Designing a nanobody against a bacterial MmcQ/YjbR family protein

Let's begin with the surface our binder covers. The target is a bacterial DNA-binding protein of the MmcQ/YjbR family, and the site is mostly helical, with loop residues completing it. It offers a mixture of nonpolar side chains, polar groups and positively charged arginines.

Here is the target: MTLDGFRRMALGLPEVTEEAHMGHPDFRVRGKIFATLCAPSAEWGMVKLTPEQQDAFVDSAPAVFTPVKGGWGRGGATNVRLRAATARILRPALMTAWSNAAPRSLTAAAGPSTRRPSRSRNRQ

And here is the starting binder, a nanobody of 116 residues: EVQLVESGGGLVQAGGSLGLSCSASGLDIDIHFFGWYRQAPGKQREFVARILPFGFTEYADTVKGRFTISRDNAKNTVYLQMNSLKPEDTAVYYCSSLGDDPRYYWGQGTLVTVSS

Folding the sequences together gives this model.
Amino acid sequence: MTLDGFRRMALGLPEVTEEAHMGHPDFRVRGKIFATLCAPSAEWGMVKLTPEQQDAFVDSAPAVFTPVKGGWGRGGATNVRLRAATARILRPALMTAWSNAAPRSLTAAAGPSTRRPSRSRNRQ
Amino acid sequence: EVQLVESGGGLVQAGGSLGLSCSASGLDIDIHFFGWYRQAPGKQREFVARILPFGFTEYADTVKGRFTISRDNAKNTVYLQMNSLKPEDTAVYYCSSLGDDPRYYWGQGTLVTVSS
């Protein structure tokens, strides 16, 4: 996975914005950070998980996911080794981190796809 | 193409149980999260439950302890087991997923009617 690949995947999630400070991009939904890039170096991303979620992801792909050192890692902050990450491995982690930060009402307000038989289709 | 198809809706008496299914195609359910939402007549659509990778679950407070979301990855199917049903649970129930592009997918809905 490249930096740009991670970035595109994070920005592809609903209502995600990117901010950058001191060369460290961060990704937010409704003002809450759920992921970062380039910390500690350009080889790494980070996703904000719960400690229980972190355990599951680290166990599933220990070559990709490692806890951040110290109290941040004990709180669930999880490093992503970009060179070892594939889209299939990384996408679930980004989506999980996003869902921890996003309000539950965000998905309820998204509205239906065009495949749904809608009330508007039946109106004359 | 992504398709979500709900089934299992029907009429049930208060205190009864009902199981809903959502069959997914075009998505890999073990790497996406799925949810159940419901809409009663004249009300806004509301969150009911969702299931995340590795089986982590979340529930609305109004259904917690009565409803259980689960999945069967081999069948590419998500379930909602509804117990201790109340007339307030009467609604059209929708399965939903966030796909690989930033688009929410929704099923057609299945009607659940809980009579007193």

Every structure here is predicted, and every binding outcome is inferred from those predictions, with nothing measured. Residues are numbered sequentially along each chain, not by an antibody scheme. We build each variant on the best design so far, which we call the working design, and compare the two.

1. We start with L52F, in the binder's CDR2 loop. With it in place, predicted binding falls sharply. Leu52 only grazes the target's Gln53 and Ser99, yet with phenylalanine the binder cannot be placed reliably. The ring may need more room than there is, though we have no dependable pose to show that. We keep leucine.

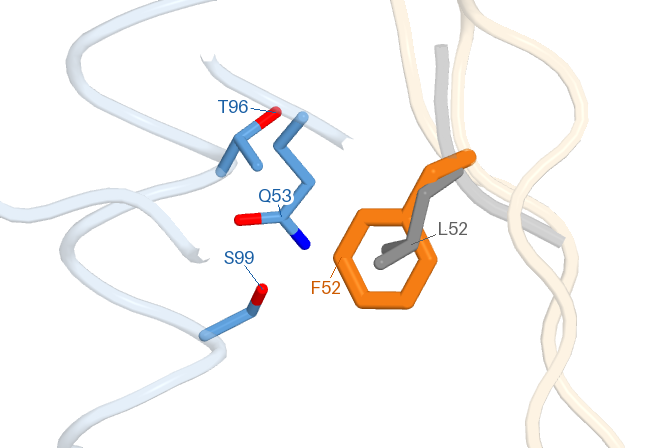
L52F laid onto the earlier design's pose, with the old side chain gray, the new one orange, and target residues Gln53, Thr96 and Ser99 blue. In every panel, a dashed line is a polar contact in that particular model; a bond that most other predictions lack is treated as absent in the text.

2. If the binder undergoes D100L, in CDR3, the complex is predicted to form about as readily. Asp100 rests against the target's Arg91, making a salt bridge and a backbone hydrogen bond. Leucine gives up those polar links and lies against the target's Met9, Leu13, Arg91 and Met95. Nonpolar contact seems to repay the loss, and the working design stays unchanged.

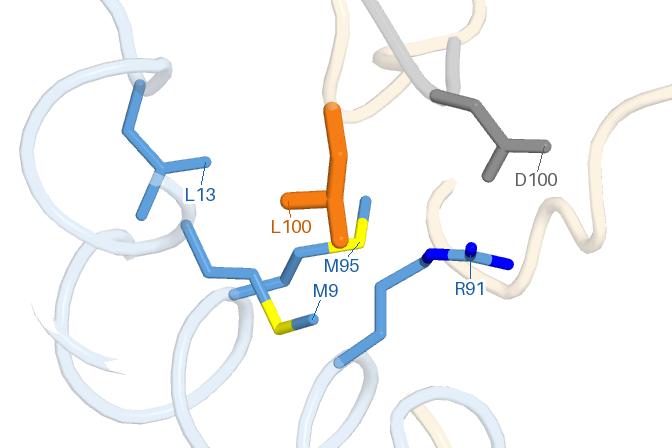
D100L with target residues Met9, Leu13, Arg91 and Met95.

3. The L52Y variant is predicted to associate far less readily than the working design. Leucine's light contact with the target's Gln53 and Ser99 again gives way to an uncertain placement. Tyrosine's hydroxyl could in principle bond to such polar neighbours, but it brings no rescue, and leucine stays.

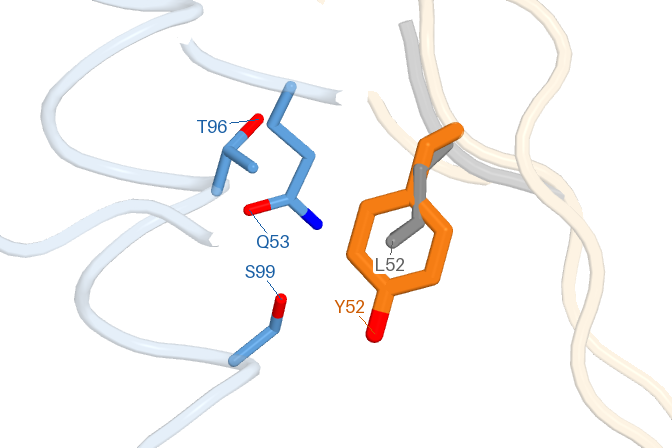
L52Y laid onto the earlier design's pose, with target residues Gln53, Thr96 and Ser99.

4. The L52S substitution greatly reduces predicted affinity. Once more no reliable pose emerges, and since serine is small, crowding cannot explain all three results. I would infer that Leu52, which we keep, supports the shape of CDR2 through its particular size and nonpolar character.

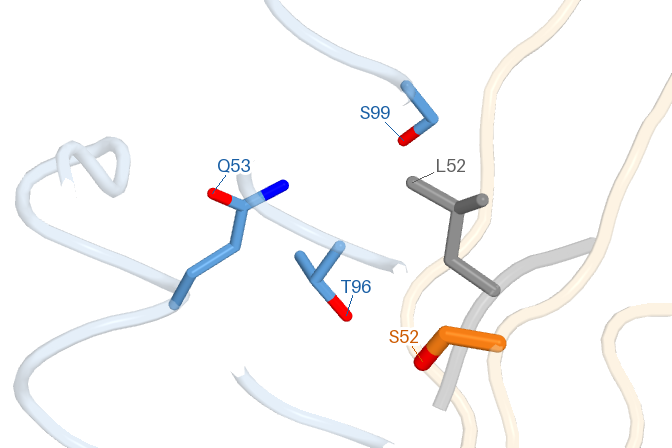
L52S with target residues Gln53, Thr96 and Ser99.

5. The F56L variant, also in CDR2, is expected to bind less tightly than the working design. Phe56 lies across the target's Glu52, Gln53 and Ala56. Leucine reaches only the first two, and elsewhere the binder's Leu98 loses contact with the target's Pro14. A broad ring probably covers this stretch of helix better, and we retain it.

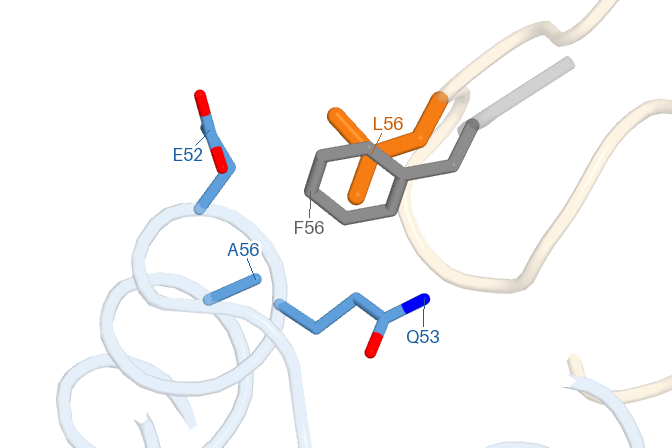
F56L with target residues Glu52, Gln53 and Ala56.

6. With F33I in place in CDR1, predicted binding rises sharply. Both side chains touch the target's Met95, so the visible gains lie elsewhere: the binder's Arg50 now rests against target Ser99, and its Tyr104 hydrogen-bonds to target Thr107. Perhaps the smaller, branched isoleucine lets the surrounding interface settle. We carry F33I forward.

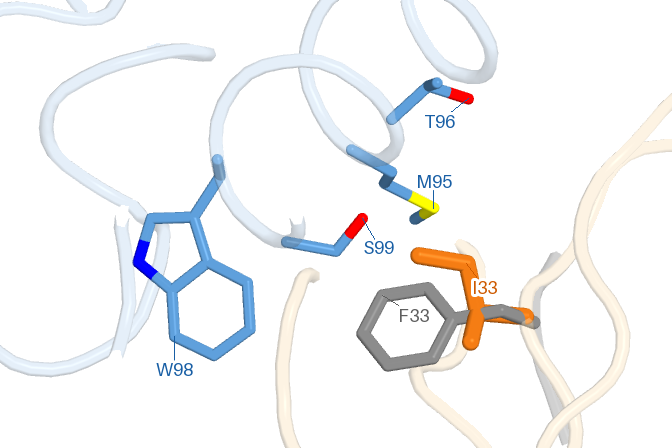
F33I with target residues Met95, Thr96, Trp98 and Ser99.

7. If this new working design undergoes L98F, in CDR3, the complex is predicted to form less readily. Phenylalanine keeps leucine's contacts with the target's Pro14 and Met95 and adds its Trp98. However, binder His32 leaves target Met95, and binder Tyr104 loses its hydrogen bond to target Thr107. The ring may gain contact at its neighbours' expense, and we keep leucine.

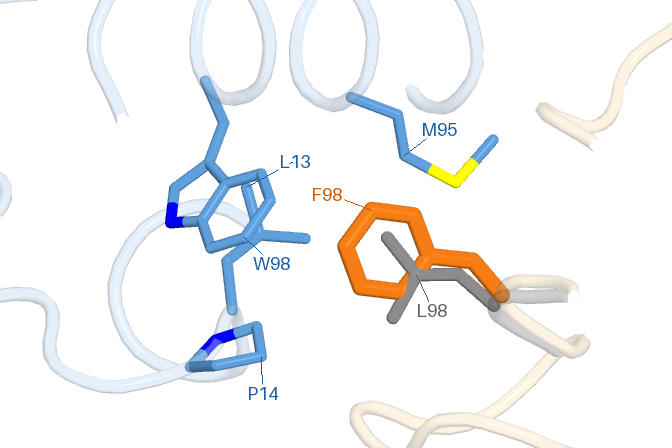
L98F with target residues Leu13, Pro14, Met95 and Trp98.

8. The D100L variant, now built alongside Ile33, is predicted to associate about as readily as the working design. Here aspartate makes a backbone hydrogen bond to the target's Arg91, whereas leucine sits against its Leu13, Arg91 and Met95. Again it looks like an even trade, and Asp100 stays.

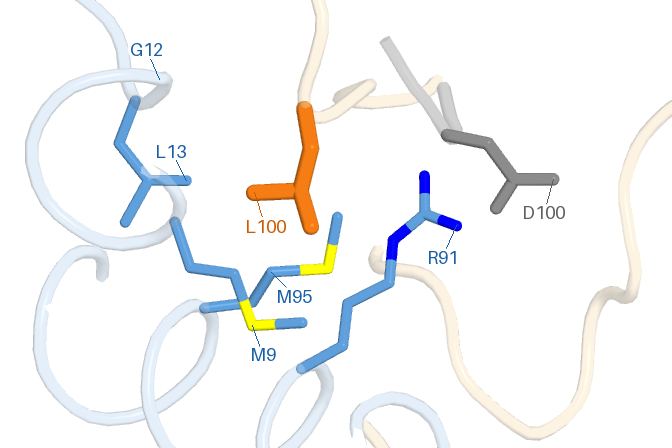
D100L, with the old binder laid onto the new pose, beside target residues Met9, Gly12, Leu13, Arg91 and Met95.

9. The E58D substitution, in CDR2, enhances predicted affinity. Both acids form a salt bridge with the target's Arg104, aspartate with a side chain one carbon shorter. The only other change is that binder Tyr104 loses contact with target Trp98, so the contacts don't explain the gain. E58D joins F33I in the working design.

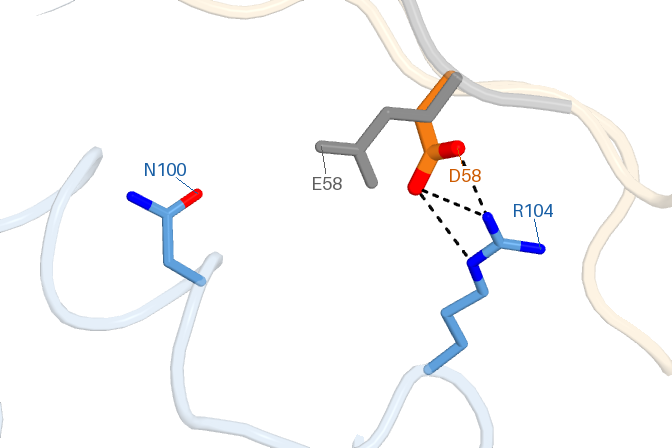
E58D with target residues Asn100 and Arg104.

10. On this background, the L98F variant is expected to bind less tightly. Leucine touches the target's Pro14 and Trp98, and phenylalanine adds its Leu13. No lost contact accounts for the result this time, so the earlier losses are probably not the whole story. Leu98 stays.

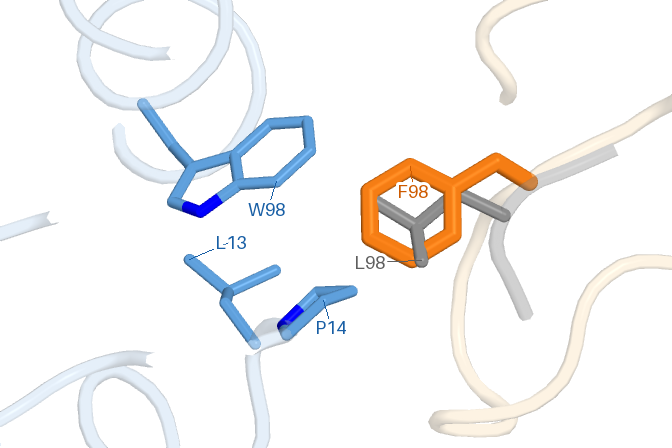
L98F with target residues Leu13, Pro14 and Trp98.

11. With F56D in place, predicted binding falls steeply. The ring's contact with the target's Glu52, Gln53 and Ala56 is replaced by a hydrogen bond to Gln53, and the binder shifts. That bond probably cannot repay the lost packing, and a negative charge near Glu52 may add to the cost. We keep phenylalanine.

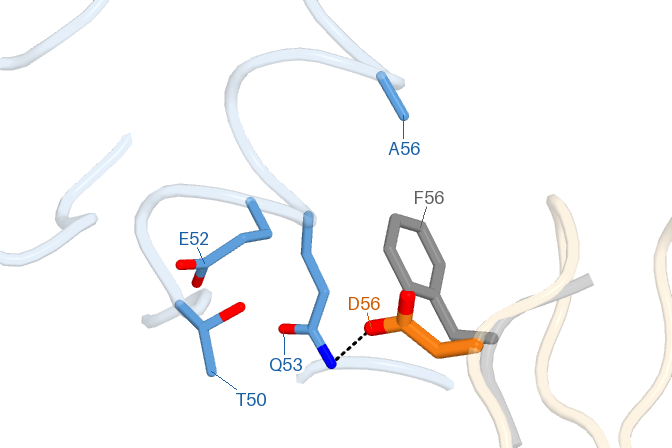
F56D with target residues Thr50, Glu52, Gln53 and Ala56.

12. If the binder undergoes D58T, the complex is predicted to form far less readily. Uncharged threonine loses the salt bridge to the target's Arg104 and merely brushes its Ser99. The pose moves, binder His32 leaves target Met95, and binder Arg50 loses its hydrogen bond to the backbone of Ser99. The acid, which we keep, may both anchor Arg104 and ease its repulsion from nearby Arg50.

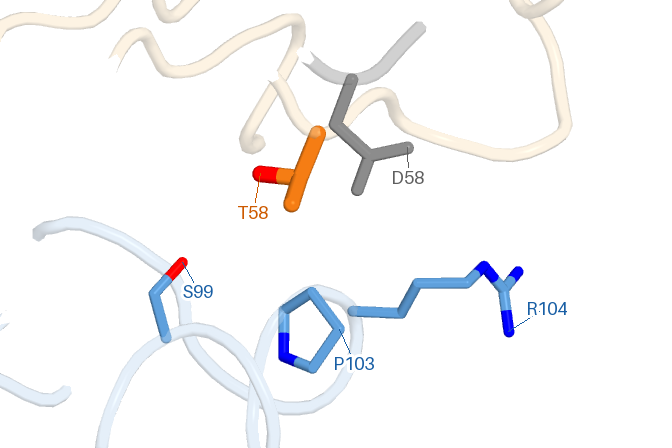
D58T with target residues Ser99, Pro103 and Arg104.

13. The F56E variant is predicted to associate far less readily. Like aspartate, glutamate trades the ring's packing for a hydrogen bond to the target's Gln53, and the binder moves. A new hydrogen bond from framework Arg45 to the backbone of target Pro112 does not compensate. Neither length of acid seems to suit this spot, so Phe56 remains.

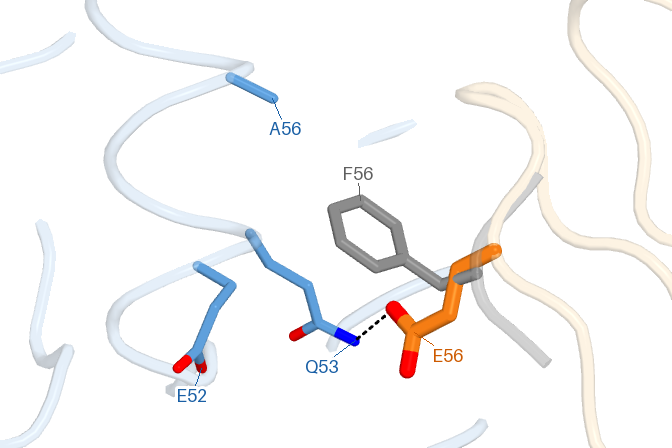
F56E with target residues Glu52, Gln53 and Ala56.

14. The Y105P substitution, in CDR3, reduces predicted affinity. Neither residue makes lasting contact with the target, yet the pose changes and the binder's neighbouring Tyr104 loses target Ala110. Proline restricts the backbone, so it may act by reshaping the loop. We keep tyrosine.

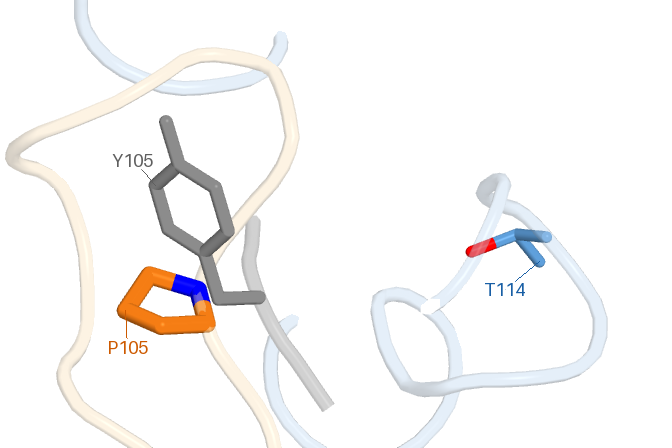
Y105P with target residue Thr114.

15. The Y59R variant, in CDR2, is expected to bind about as well as the working design. Both residues hydrogen-bond to the target's Arg104 through their own backbone, which is presumably why such different side chains serve alike. Tyr59 stays.

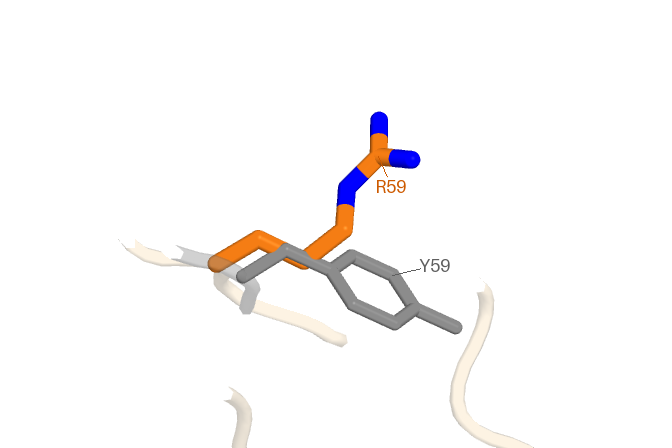
Y59R, with no target residue close enough to be drawn.

16. With Y104L in place in CDR3, predicted binding stays roughly level. Tyrosine touches the target's Pro14, Thr107 and Ala110, while leucine keeps only Thr107. The ring's wider reach apparently adds little here, but with nothing gained we leave Tyr104 in place.

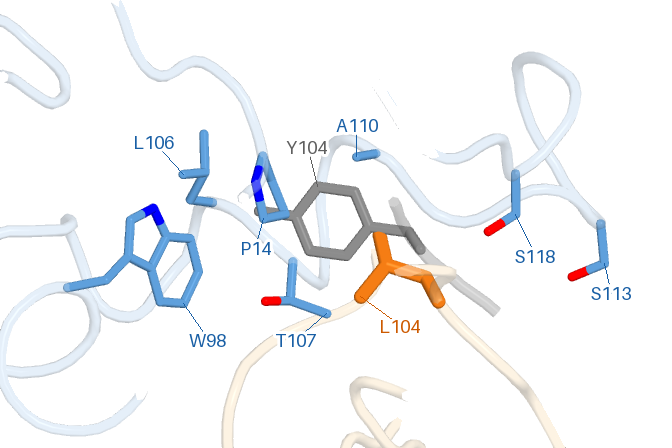
Y104L with target residues Pro14, Trp98, Leu106, Thr107, Ala110, Ser113 and Ser118.

17. If the binder undergoes P102G, also in CDR3, the complex is predicted to form more readily. In the working design Pro102 has no consistent target contact. Glycine skims the target's Gly12 and Pro14, and binder Tyr104 regains target Trp98. Since the direct contact is so light, I suspect that a freer backbone lets the loop fit better. We carry P102G forward.

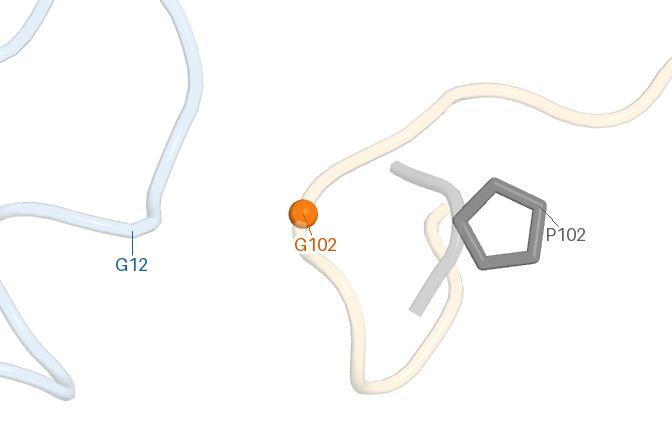
P102G, with the old binder laid onto the new pose, beside target residue Gly12.

18. The D58E variant, which restores the original glutamate, is predicted to associate about as readily as the working design. Either acid makes the salt bridge to the target's Arg104. Aspartate's earlier advantage may therefore depend on the rest of the binder, with charge the more consistent requirement. We keep Asp58.

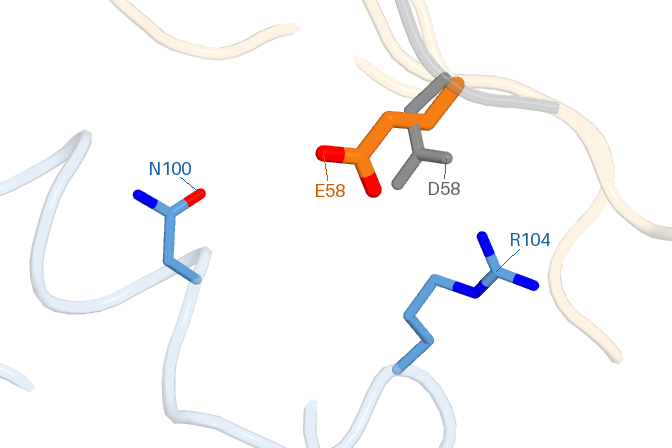
D58E with target residues Asn100 and Arg104.

19. The F54W substitution, in CDR2, reduces predicted affinity. Both rings sit against the target's Ala56, Phe57 and Ser60, and binder Ile33 even gains contact with target Trp98. The contacts leave the decline unexplained, though the larger ring may fit less comfortably. Phe54 stays.

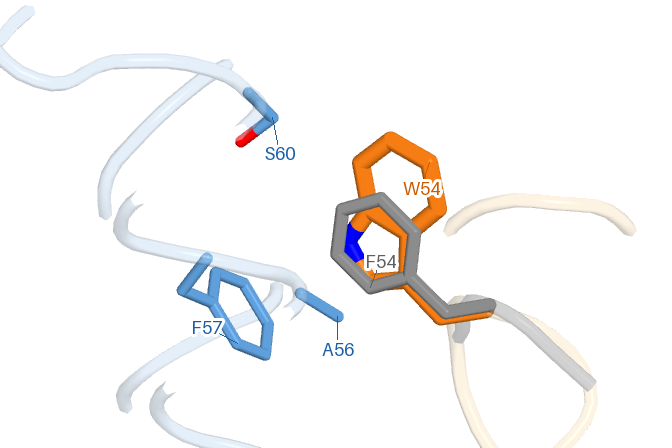
F54W with target residues Ala56, Phe57 and Ser60.

The best design overall carries F33I, E58D and P102G. It is predicted to bind far better than the starting nanobody, and its interface is modelled with confidence.

Here is its sequence: EVQLVESGGGLVQAGGSLGLSCSASGLDIDIHIFGWYRQAPGKQREFVARILPFGFTDYADTVKGRFTISRDNAKNTVYLQMNSLKPEDTAVYYCSSLGDDGRYYWGQGTLVTVSS

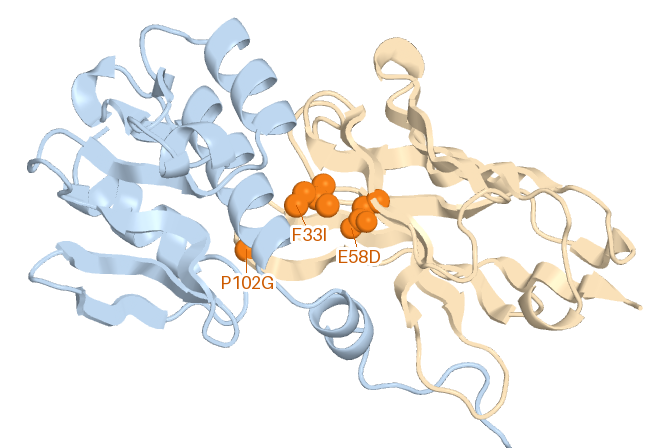
The whole final complex, with the target pale blue, the binder pale orange, and the side chains that differ from the start as orange spheres.

So what does this target want? The predictions favor nonpolar side chains of the appropriate size: phenylalanines at binder positions 54 and 56 against the target's helix from Glu52 to Ser60, isoleucine at 33 against its Met95, and leucine at 98 against its Pro14 and Trp98. They also favor an acid at binder position 58 to pair with target Arg104, along with leucine at 52 and glycine at 102, probably for the sake of loop shape. The binder's Asp28 pairs with target Arg88, and its framework residues Tyr37, Arg45, Phe47 and Trp106 extend the interface, though no variant tests their importance.

Binder positions 59, 100 and 104 tolerate the replacements we have seen. The predictions argue against larger side chains at 54 and 98, leucine or especially an acid at 56, loss of the charge at 58, proline at 105, and an aromatic ring or serine at 52, however little that residue touches the target.